The starting design is an antibody Fv that sits against a largely helical patch of an alkaline shock protein-related protein from Deinococcus. All structures and binding outcomes here come from computed models of the complex, not from measurements.

Target: MATPEVDISKSVLLDIAATTLEGIEGTEIAAAPLKMGEVIRNQPGSRRPRALRVTREGQDVTVDLGLNVDYGRNLLAVSQQAQRAVRENIELMTGLKVRAVNVAVQGVCLPRGQAS

Starting design: VH: QITLKESGPTLVKPTQTLTLTCTFSGFSFSSASVGVSWIRQPPGKALEWLALIYGVDIRRNNPSLKSRLTVTKDTSKNQVVLTMTNMDPVDTATYYCARSGFPPYFDYWGQGTLVTVSS VL: DIQMTQSPSSLSTSVGDRVTITCRASQGISTKLAWYQQKPGKAPKLLIYEASKLASGVASRFSGSGSGTDFTFTISSLQPEDVATYFCQQYRGFPLTFGQGTKLEIK

The two are predicted to dock like this:
Amino acid sequence: MATPEVDISKSVLLDIAATTLEGIEGTEIAAAPLKMGEVIRNQPGSRRPRALRVTREGQDVTVDLGLNVDYGRNLLAVSQQAQRAVRENIELMTGLKVRAVNVAVQGVCLPRGQAS
Amino acid sequence: QITLKESGPTLVKPTQTLTLTCTFSGFSFSSASVGVSWIRQPPGKALEWLALIYGVDIRRNNPSLKSRLTVTKDTSKNQVVLTMTNMDPVDTATYYCARSGFPPYFDYWGQGTLVTVSS
Amino acid sequence: DIQMTQSPSSLSTSVGDRVTITCRASQGISTKLAWYQQKPGKAPKLLIYEASKLASGVASRFSGSGSGTDFTFTISSLQPEDVATYFCQQYRGFPLTFGQGTKLEIK
């Protein structure tokens, strides 16, 4: 018998979530929060990991993400849009169940690239 | 600019295996968000989705044809290959490859290639 | 499988008229619906995605609306170049499925 379990890697789940969020206007994935003891002012050009984590327990998936949202947007509506989109795409693409998509708004940005 | 083009045989005999290649430019599988689908349209009939493959390693086949279809990609050549076994005259159609969004709607299409299956 | 049913199957109307085409899904698809235009002998062209969002480079006379199971595609003022067959496509679930098409003609 073929194995019944789908072998979906964590990196695939992260890619699905990140790709989904790129399609939501007025948002970006925030940088992960600094740890205690890190320099308050980061150096120009340094990168922090994204505030995006996926946890899998069997066929269940939990997504934790931090967003920066453009100024003037309805933060609740945008967060709910992100939750639905990430859940829907993970479930569509993988067949896994999404237990939760936990969204924290970590920042509010001035809109810079209004031209599309 | 984004283009896709289908290539392969235009005439296939019943029971033979069809192999079609989609060659595309203006995008690449280095983006995880991009996929390519195969869709067919029998003359005068509705479109039927066949298969999908993404830059992220996800692929799907239409379950009505599942044992007959194989889809593969060659990232370095910007190509996707569809293989369809045991061709029958009912499989006569125009075959398209199309760029798939994430989730999969189809924003750019190749011109299509008519494949006729007859003795 | 999610079946997509379009109506009408064909439609003949005059330049300048408002055109309405509907698409019904056999189960809820949220807003995961696209509309395509296909001219004879040509590949389909994307017009609308997410039920209501206009694809890049598409004329503003085209619009879409709806969610759940009932969707509407509208051409606000028909132009001669809009003669084509129009299809809806759902992407809420695999297999991806298309409506049977609506053939639009100018009388």

Binder residues are marked VH or VL and numbered sequentially along each chain. VH Tyr54, VH Ile58, VH Phe102 and VL Phe94 gather around target Met93, while VH Pro104 and VL Phe94 meet target Leu92. The VH loops also cover target Val12, Asp15, Ile16 and Thr19. VH Arg60 hydrogen-bonds to the backbone of target Met93, and VL Lys32 forms a salt bridge with target Glu88.

## Trial 1

Would you expect VH Val56→Leu/VH Pro103→Glu to help this binder engage the target? No, it is predicted to hinder engagement.

In CDR-H2, leucine keeps valine's contacts with target Val12 and Asp15 and adds Ile16. In CDR-H3, proline grazes target Asn89 and Leu92, whereas glutamate finds no steady partner, perhaps being repelled by target Glu88. VH Arg60 also loses its hydrogen bond.

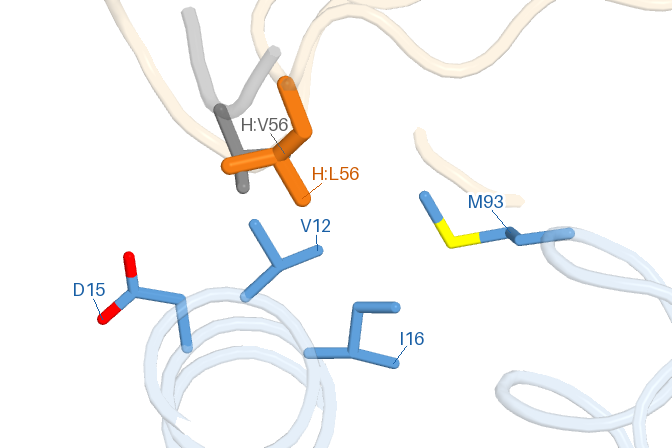
VH Val56→Leu, with the old side chain gray, the new one orange, and target Val12, Asp15, Ile16 and Met93 blue. These views use one predicted model apiece and draw its polar contacts as dashes; only those that persist from model to model count as bonds in the text.

## Trial 2

Is binding preserved, improved or reduced following VH Tyr54→Ala/VL Phe94→Lys? Greatly reduced, according to the prediction.

Both original rings lie against target Met93, and the phenylalanine also meets Leu92. The variant cannot be placed reliably, so its contacts are unknown. Stripping two rings from a hydrophobic patch is a plausible cause.

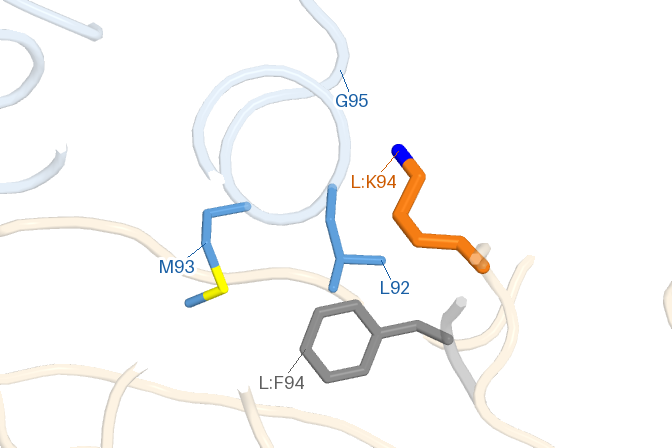
VL Phe94→Lys, with target Leu92, Met93 and Gly95.

## Trial 3

Does VH Tyr54→Lys/VH Phe102→Trp leave binding unchanged? No, predicted binding falls sharply.

Tyrosine touches target Met93, and phenylalanine spans target Ile16, Thr19 and Met93. The model gives no dependable arrangement for their replacements. A charge beside methionine, an oversized ring or both could be responsible.

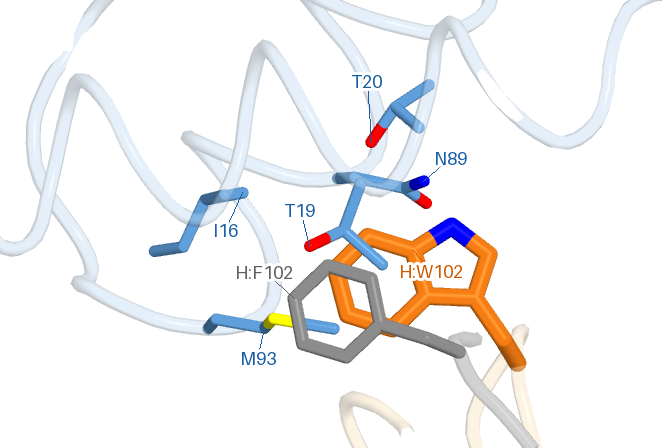
VH Phe102→Trp, with target Ile16, Thr19, Thr20, Asn89 and Met93.

## Trial 4

Relative to the starting design, would VH Pro103→Arg/VL Phe94→Leu be expected to raise or lower binding? Raise it, most likely, and both changes carry forward.

Arginine replaces proline's glancing contacts with a salt bridge to target Glu88. Leucine in CDR-L3 keeps target Leu92 but gives up Met93, and contact with target Ile16 passes from VH Phe102 to VH Ala32. The new charge pair may explain the gain, though neither change is tested alone.

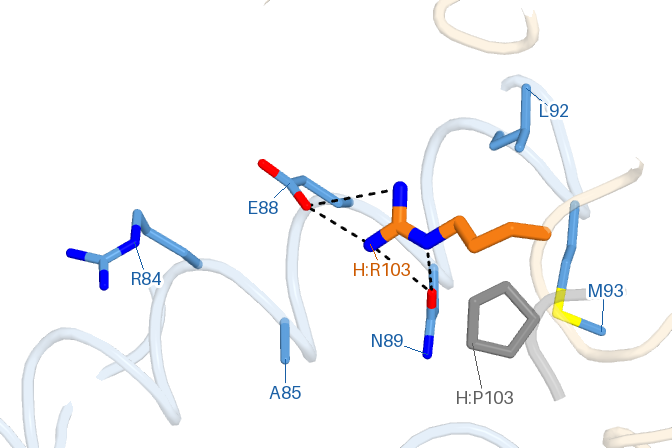
VH Pro103→Arg, with target Glu88, Asn89, Leu92 and their neighbors.

## Trial 5

How does VH Ser33→Thr/VL Lys32→Asp compare with the best design so far? It is predicted to underperform.

Threonine in CDR-H1 firms up serine's faint contact with target Thr19. Aspartate in CDR-L1, however, loses lysine's salt bridge to target Glu88. Exchanging an attractive charge for a like one probably outweighs the added packing.

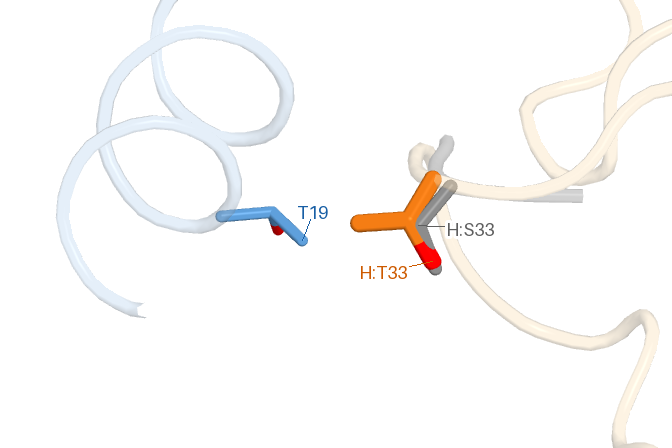
VH Ser33→Thr, with target Thr19.

## Trial 6

Would you expect VH Phe102→Arg/VL Leu94→Lys to help engagement? No, it is predicted to hinder it severely.

Arginine retains most of phenylalanine's partners and hydrogen-bonds to target Thr19, but loses Thr20. Lysine trades packing against target Leu92 for a bond to its backbone. VH Arg60 shifts from the backbone of target Leu92 and Met93 to that of Thr94. Polar bonds seem a poor substitute for hydrophobic cover here.

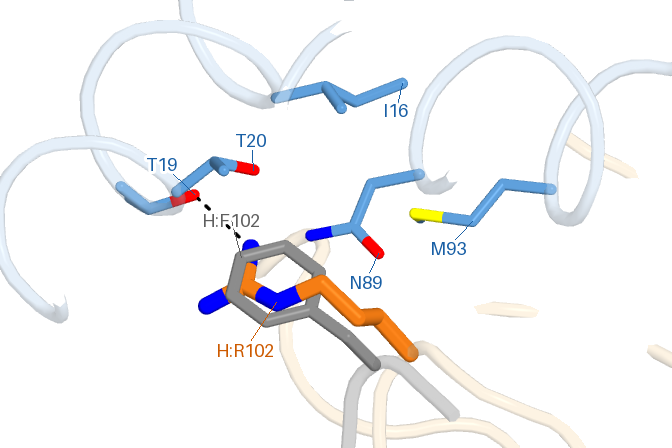
VH Phe102→Arg, with target Ile16, Thr19, Thr20, Asn89 and Met93.

## Trial 7

Is binding preserved, improved or reduced following VH Arg103→Ser/VL Lys32→Ser? Reduced, in the model.

Both salt bridges to target Glu88 disappear, and neither serine makes a lasting contact. Target Ile16 returns from VH Ala32 to VH Phe102. Short, neutral side chains apparently cannot replace positive ones that reach the glutamate.

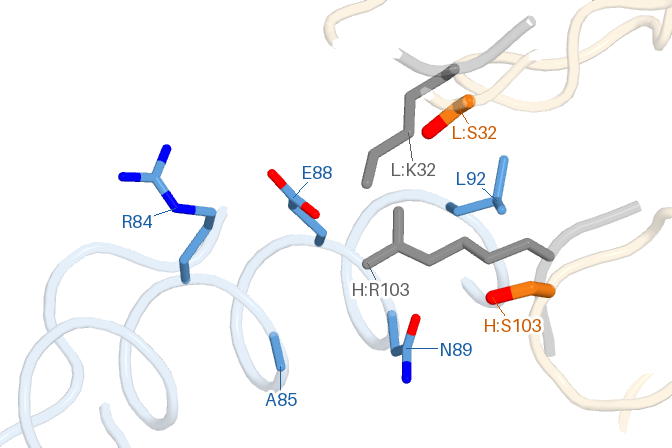
VH Arg103→Ser/VL Lys32→Ser, with target Glu88 and its neighbors.

## Trial 8

Does VH Gly55→Pro/VL Gly93→Asn leave binding unchanged? No, computed binding drops steeply.

VH position 55 has no steady target contact before or after, and VL position 93 only brushes target Leu92 either way. The contacts do not explain the loss. Proline's rigid backbone might distort CDR-H2, or CDR-L3 might need glycine's flexibility.

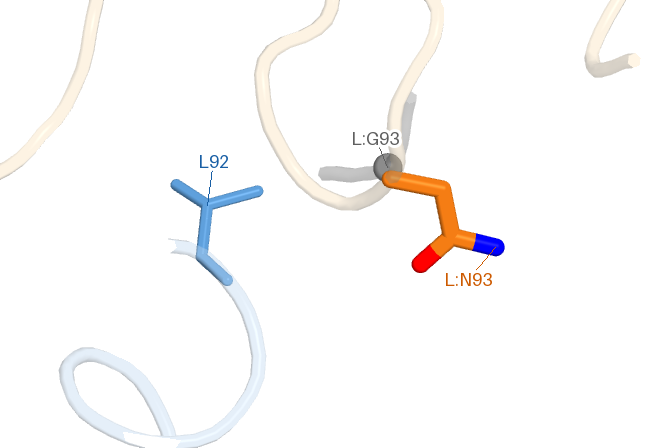
VL Gly93→Asn, with target Leu92.

## Trial 9

Relative to the best design so far, would VH Pro104→Phe/VL Lys32→His be expected to raise or lower binding? Lower it, most likely.

Phenylalanine adds target Met93 to proline's contact with Leu92, and VH Ala32 gains target Asp15. Histidine, shorter than lysine and mostly neutral, merely grazes target Glu88. Either the lost salt bridge or a reshaped CDR-H3 could be costly.

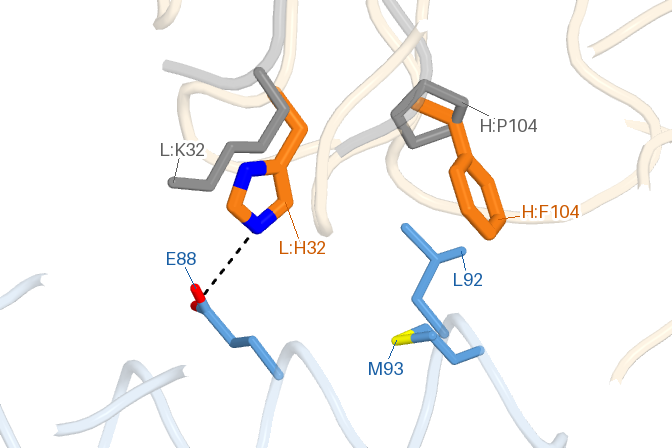
VH Pro104→Phe/VL Lys32→His, with target Glu88, Leu92 and Met93.

## Trial 10

How does VH Pro104→Phe/VL Tyr91→Trp fare against the best design so far? It is expected to fall short.

Phenylalanine again reaches target Leu92 and Met93, while tryptophan, like tyrosine, only skims target Leu92. No lost contact accounts for the result, though the larger rings may crowd the loops.

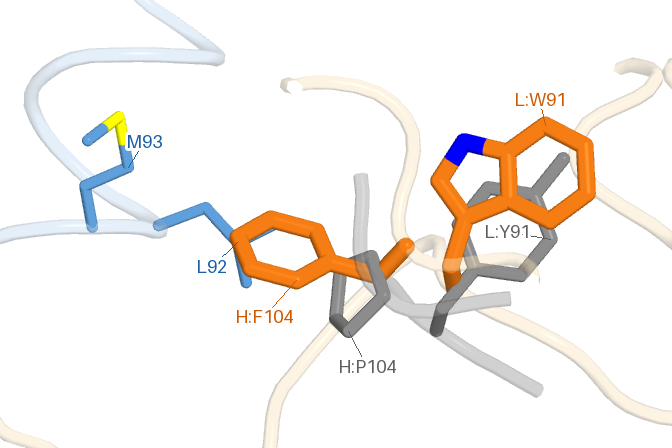
VH Pro104→Phe/VL Tyr91→Trp, with target Leu92 and Met93.

## Trial 11

Would you expect VH Arg59→Gly/VL Tyr91→Arg to help the binder engage? No, modeled engagement is far poorer.

The new VL arginine swaps a slight touch on target Leu92 for a salt bridge to Glu88. VH position 59 has no steady target partner in either form, yet VH Val56 loses target Val12 and VH Phe102 loses target Met93. The loops may shift, costing more than the bridge supplies.

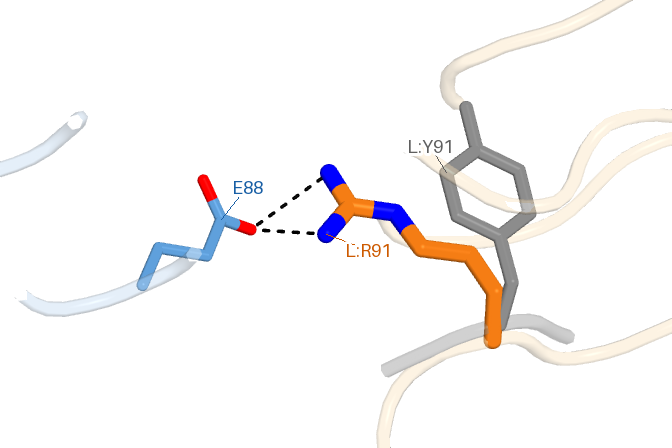
VL Tyr91→Arg, with target Glu88.

## Trial 12

Is binding preserved, improved or reduced following VH Arg60→His/VL Tyr91→Ser? Improved, by prediction, and both changes are kept.

Arginine bonds to the backbone of target Leu92 and Met93, histidine only to that of Met93. Serine, like tyrosine, hardly meets target Leu92, which now lies against VH Arg103 in place of VH Pro104 and VL Leu94. These contacts offer no clear explanation, but smaller side chains may let the loops settle better.

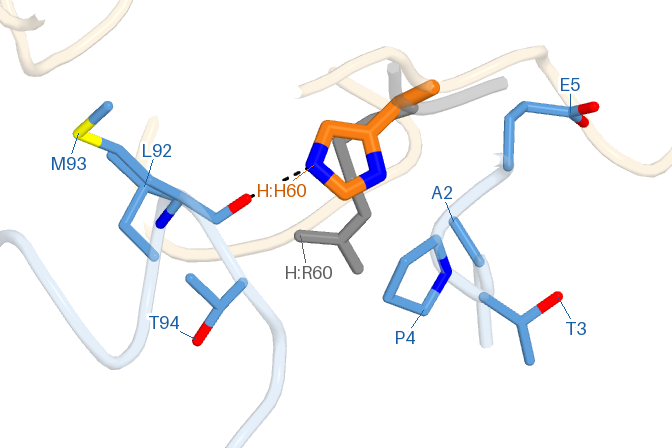
VH Arg60→His, with target residues including Leu92, Met93 and Thr94.

## Trial 13

Does VH Gly55→Lys/VL Leu94→Phe leave binding unchanged? No, predicted binding goes up, and both changes carry forward.

Where glycine has no partner, lysine forms a salt bridge with target Asp15. The restored phenylalanine rests against target Leu92, which leucine by now only brushes. VH Ala32 moves from target Ile16 to Asp15 and Thr19, and VH Ile58 from target Val12 to Ile8. Charge pairing and fuller packing may both contribute.

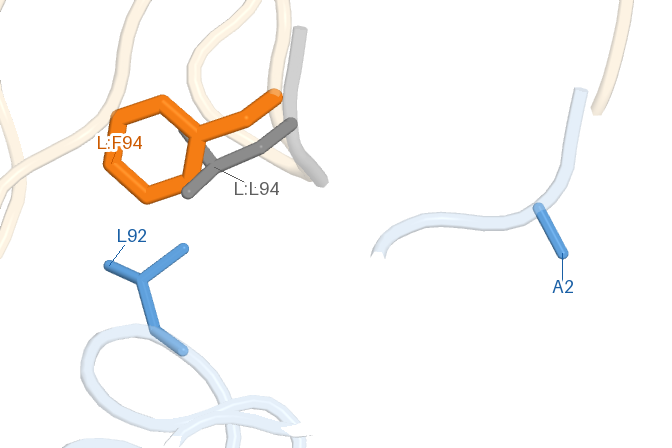
VL Leu94→Phe, with target Ala2 and Leu92.

## Trial 14

Relative to the best design so far, would VH Ile58→Met/VH Arg103→Thr be expected to raise or lower binding? Lower it, most likely.

Methionine keeps isoleucine's contact with target Ile8 but loses Met93. Arginine at this stage leans on target Leu92 without a steady salt bridge, and the shorter threonine scarcely reaches that leucine. Thinner cover of both hydrophobic residues probably explains the decline.

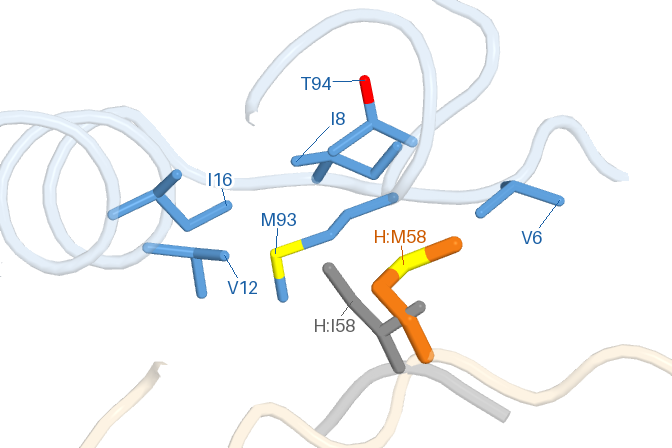
VH Ile58→Met, with target residues including Ile8, Val12, Ile16 and Met93.

## Trial 15

How does VH Tyr54→Phe/VL Phe94→His compare with the best design so far? It is predicted to underperform by a wide margin.

VH position 54 still meets target Met93 without its hydroxyl. Histidine replaces packing against target Leu92 with a backbone hydrogen bond. VH Ile58 regains target Val12 and VH Arg103 its bridge to target Glu88, without rescuing the design. Lost hydrophobic cover is a plausible cause, though the hydroxyl may also matter.

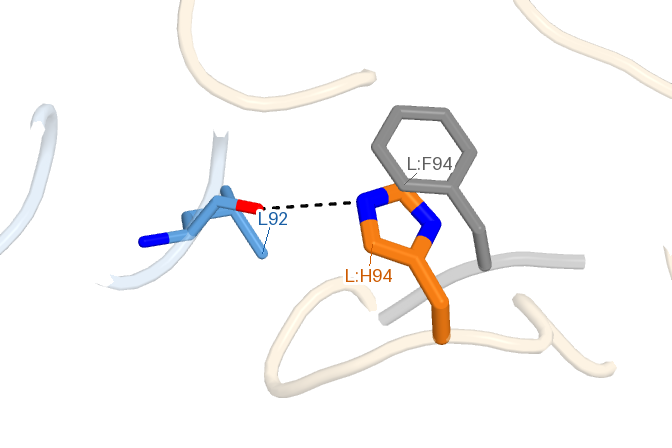
VL Phe94→His, with target Leu92.

## Trial 16

Would you expect VH Ile58→Leu/VH Phe102→Ile to help engagement? No, it is predicted to hinder it greatly.

Leucine holds target Met93 but loses Ile8. Isoleucine keeps target Thr19, Asn89 and Met93 but misses Ile16 and Thr20, and VH Ala32 loses target Thr19. Both replacements are hydrophobic, which suggests that shape and reach matter too.

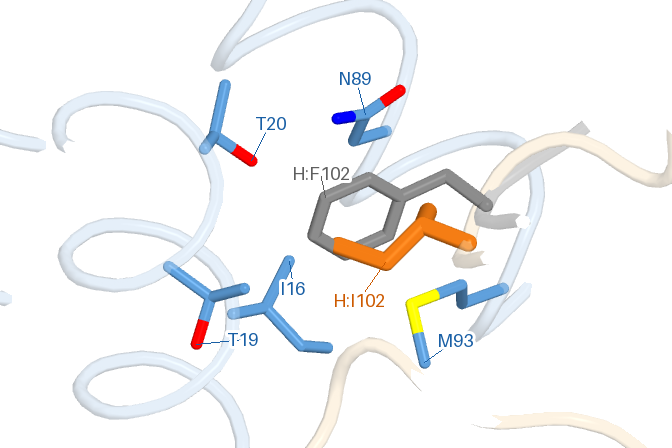
VH Phe102→Ile, with target Ile16, Thr19, Thr20, Asn89 and Met93.

## The resulting design

The best design overall comes from trial 13 and is predicted to bind far better than the start. It carries VH Gly55→Lys/VH Arg60→His/VH Pro103→Arg/VL Tyr91→Ser, with VL Phe94 restored.

Final design: VH: QITLKESGPTLVKPTQTLTLTCTFSGFSFSSASVGVSWIRQPPGKALEWLALIYKVDIRHNNPSLKSRLTVTKDTSKNQVVLTMTNMDPVDTATYYCARSGFRPYFDYWGQGTLVTVSS VL: DIQMTQSPSSLSTSVGDRVTITCRASQGISTKLAWYQQKPGKAPKLLIYEASKLASGVASRFSGSGSGTDFTFTISSLQPEDVATYFCQQSRGFPLTFGQGTKLEIK

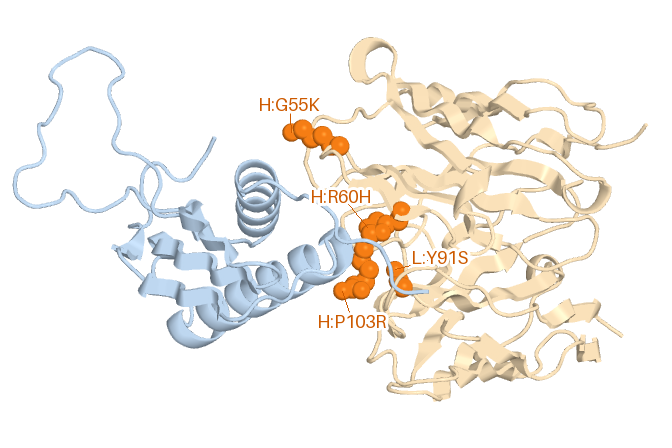
The final complex, with the target pale blue, the binder pale orange and side chains that differ from the start as orange spheres.

Because changes come in pairs, preferences at single positions remain inferences. The predictions favor well-fitted hydrophobic cover of target Leu92 and Met93, using aromatic VH Tyr54, VH Phe102 and VL Phe94, branched VH Ile58 and the long side chain of VH Arg103. Smaller VH Ala32 and VH Val56 extend the packing along the helix bearing target Asp15, and VH His60 bonds to the backbone of target Met93.

Around this core, they favor positive side chains facing the target's acids, with VL Lys32 at Glu88 and VH Lys55 at Asp15. A small residue at VL position 91 appears suitable, as does keeping VH Pro104 and VL Gly93. They disfavor replacing the core rings with charged or polar groups, removing the positive charge at VL position 32, and adding bulk at VH position 104 or VL position 91, even when a new contact appears.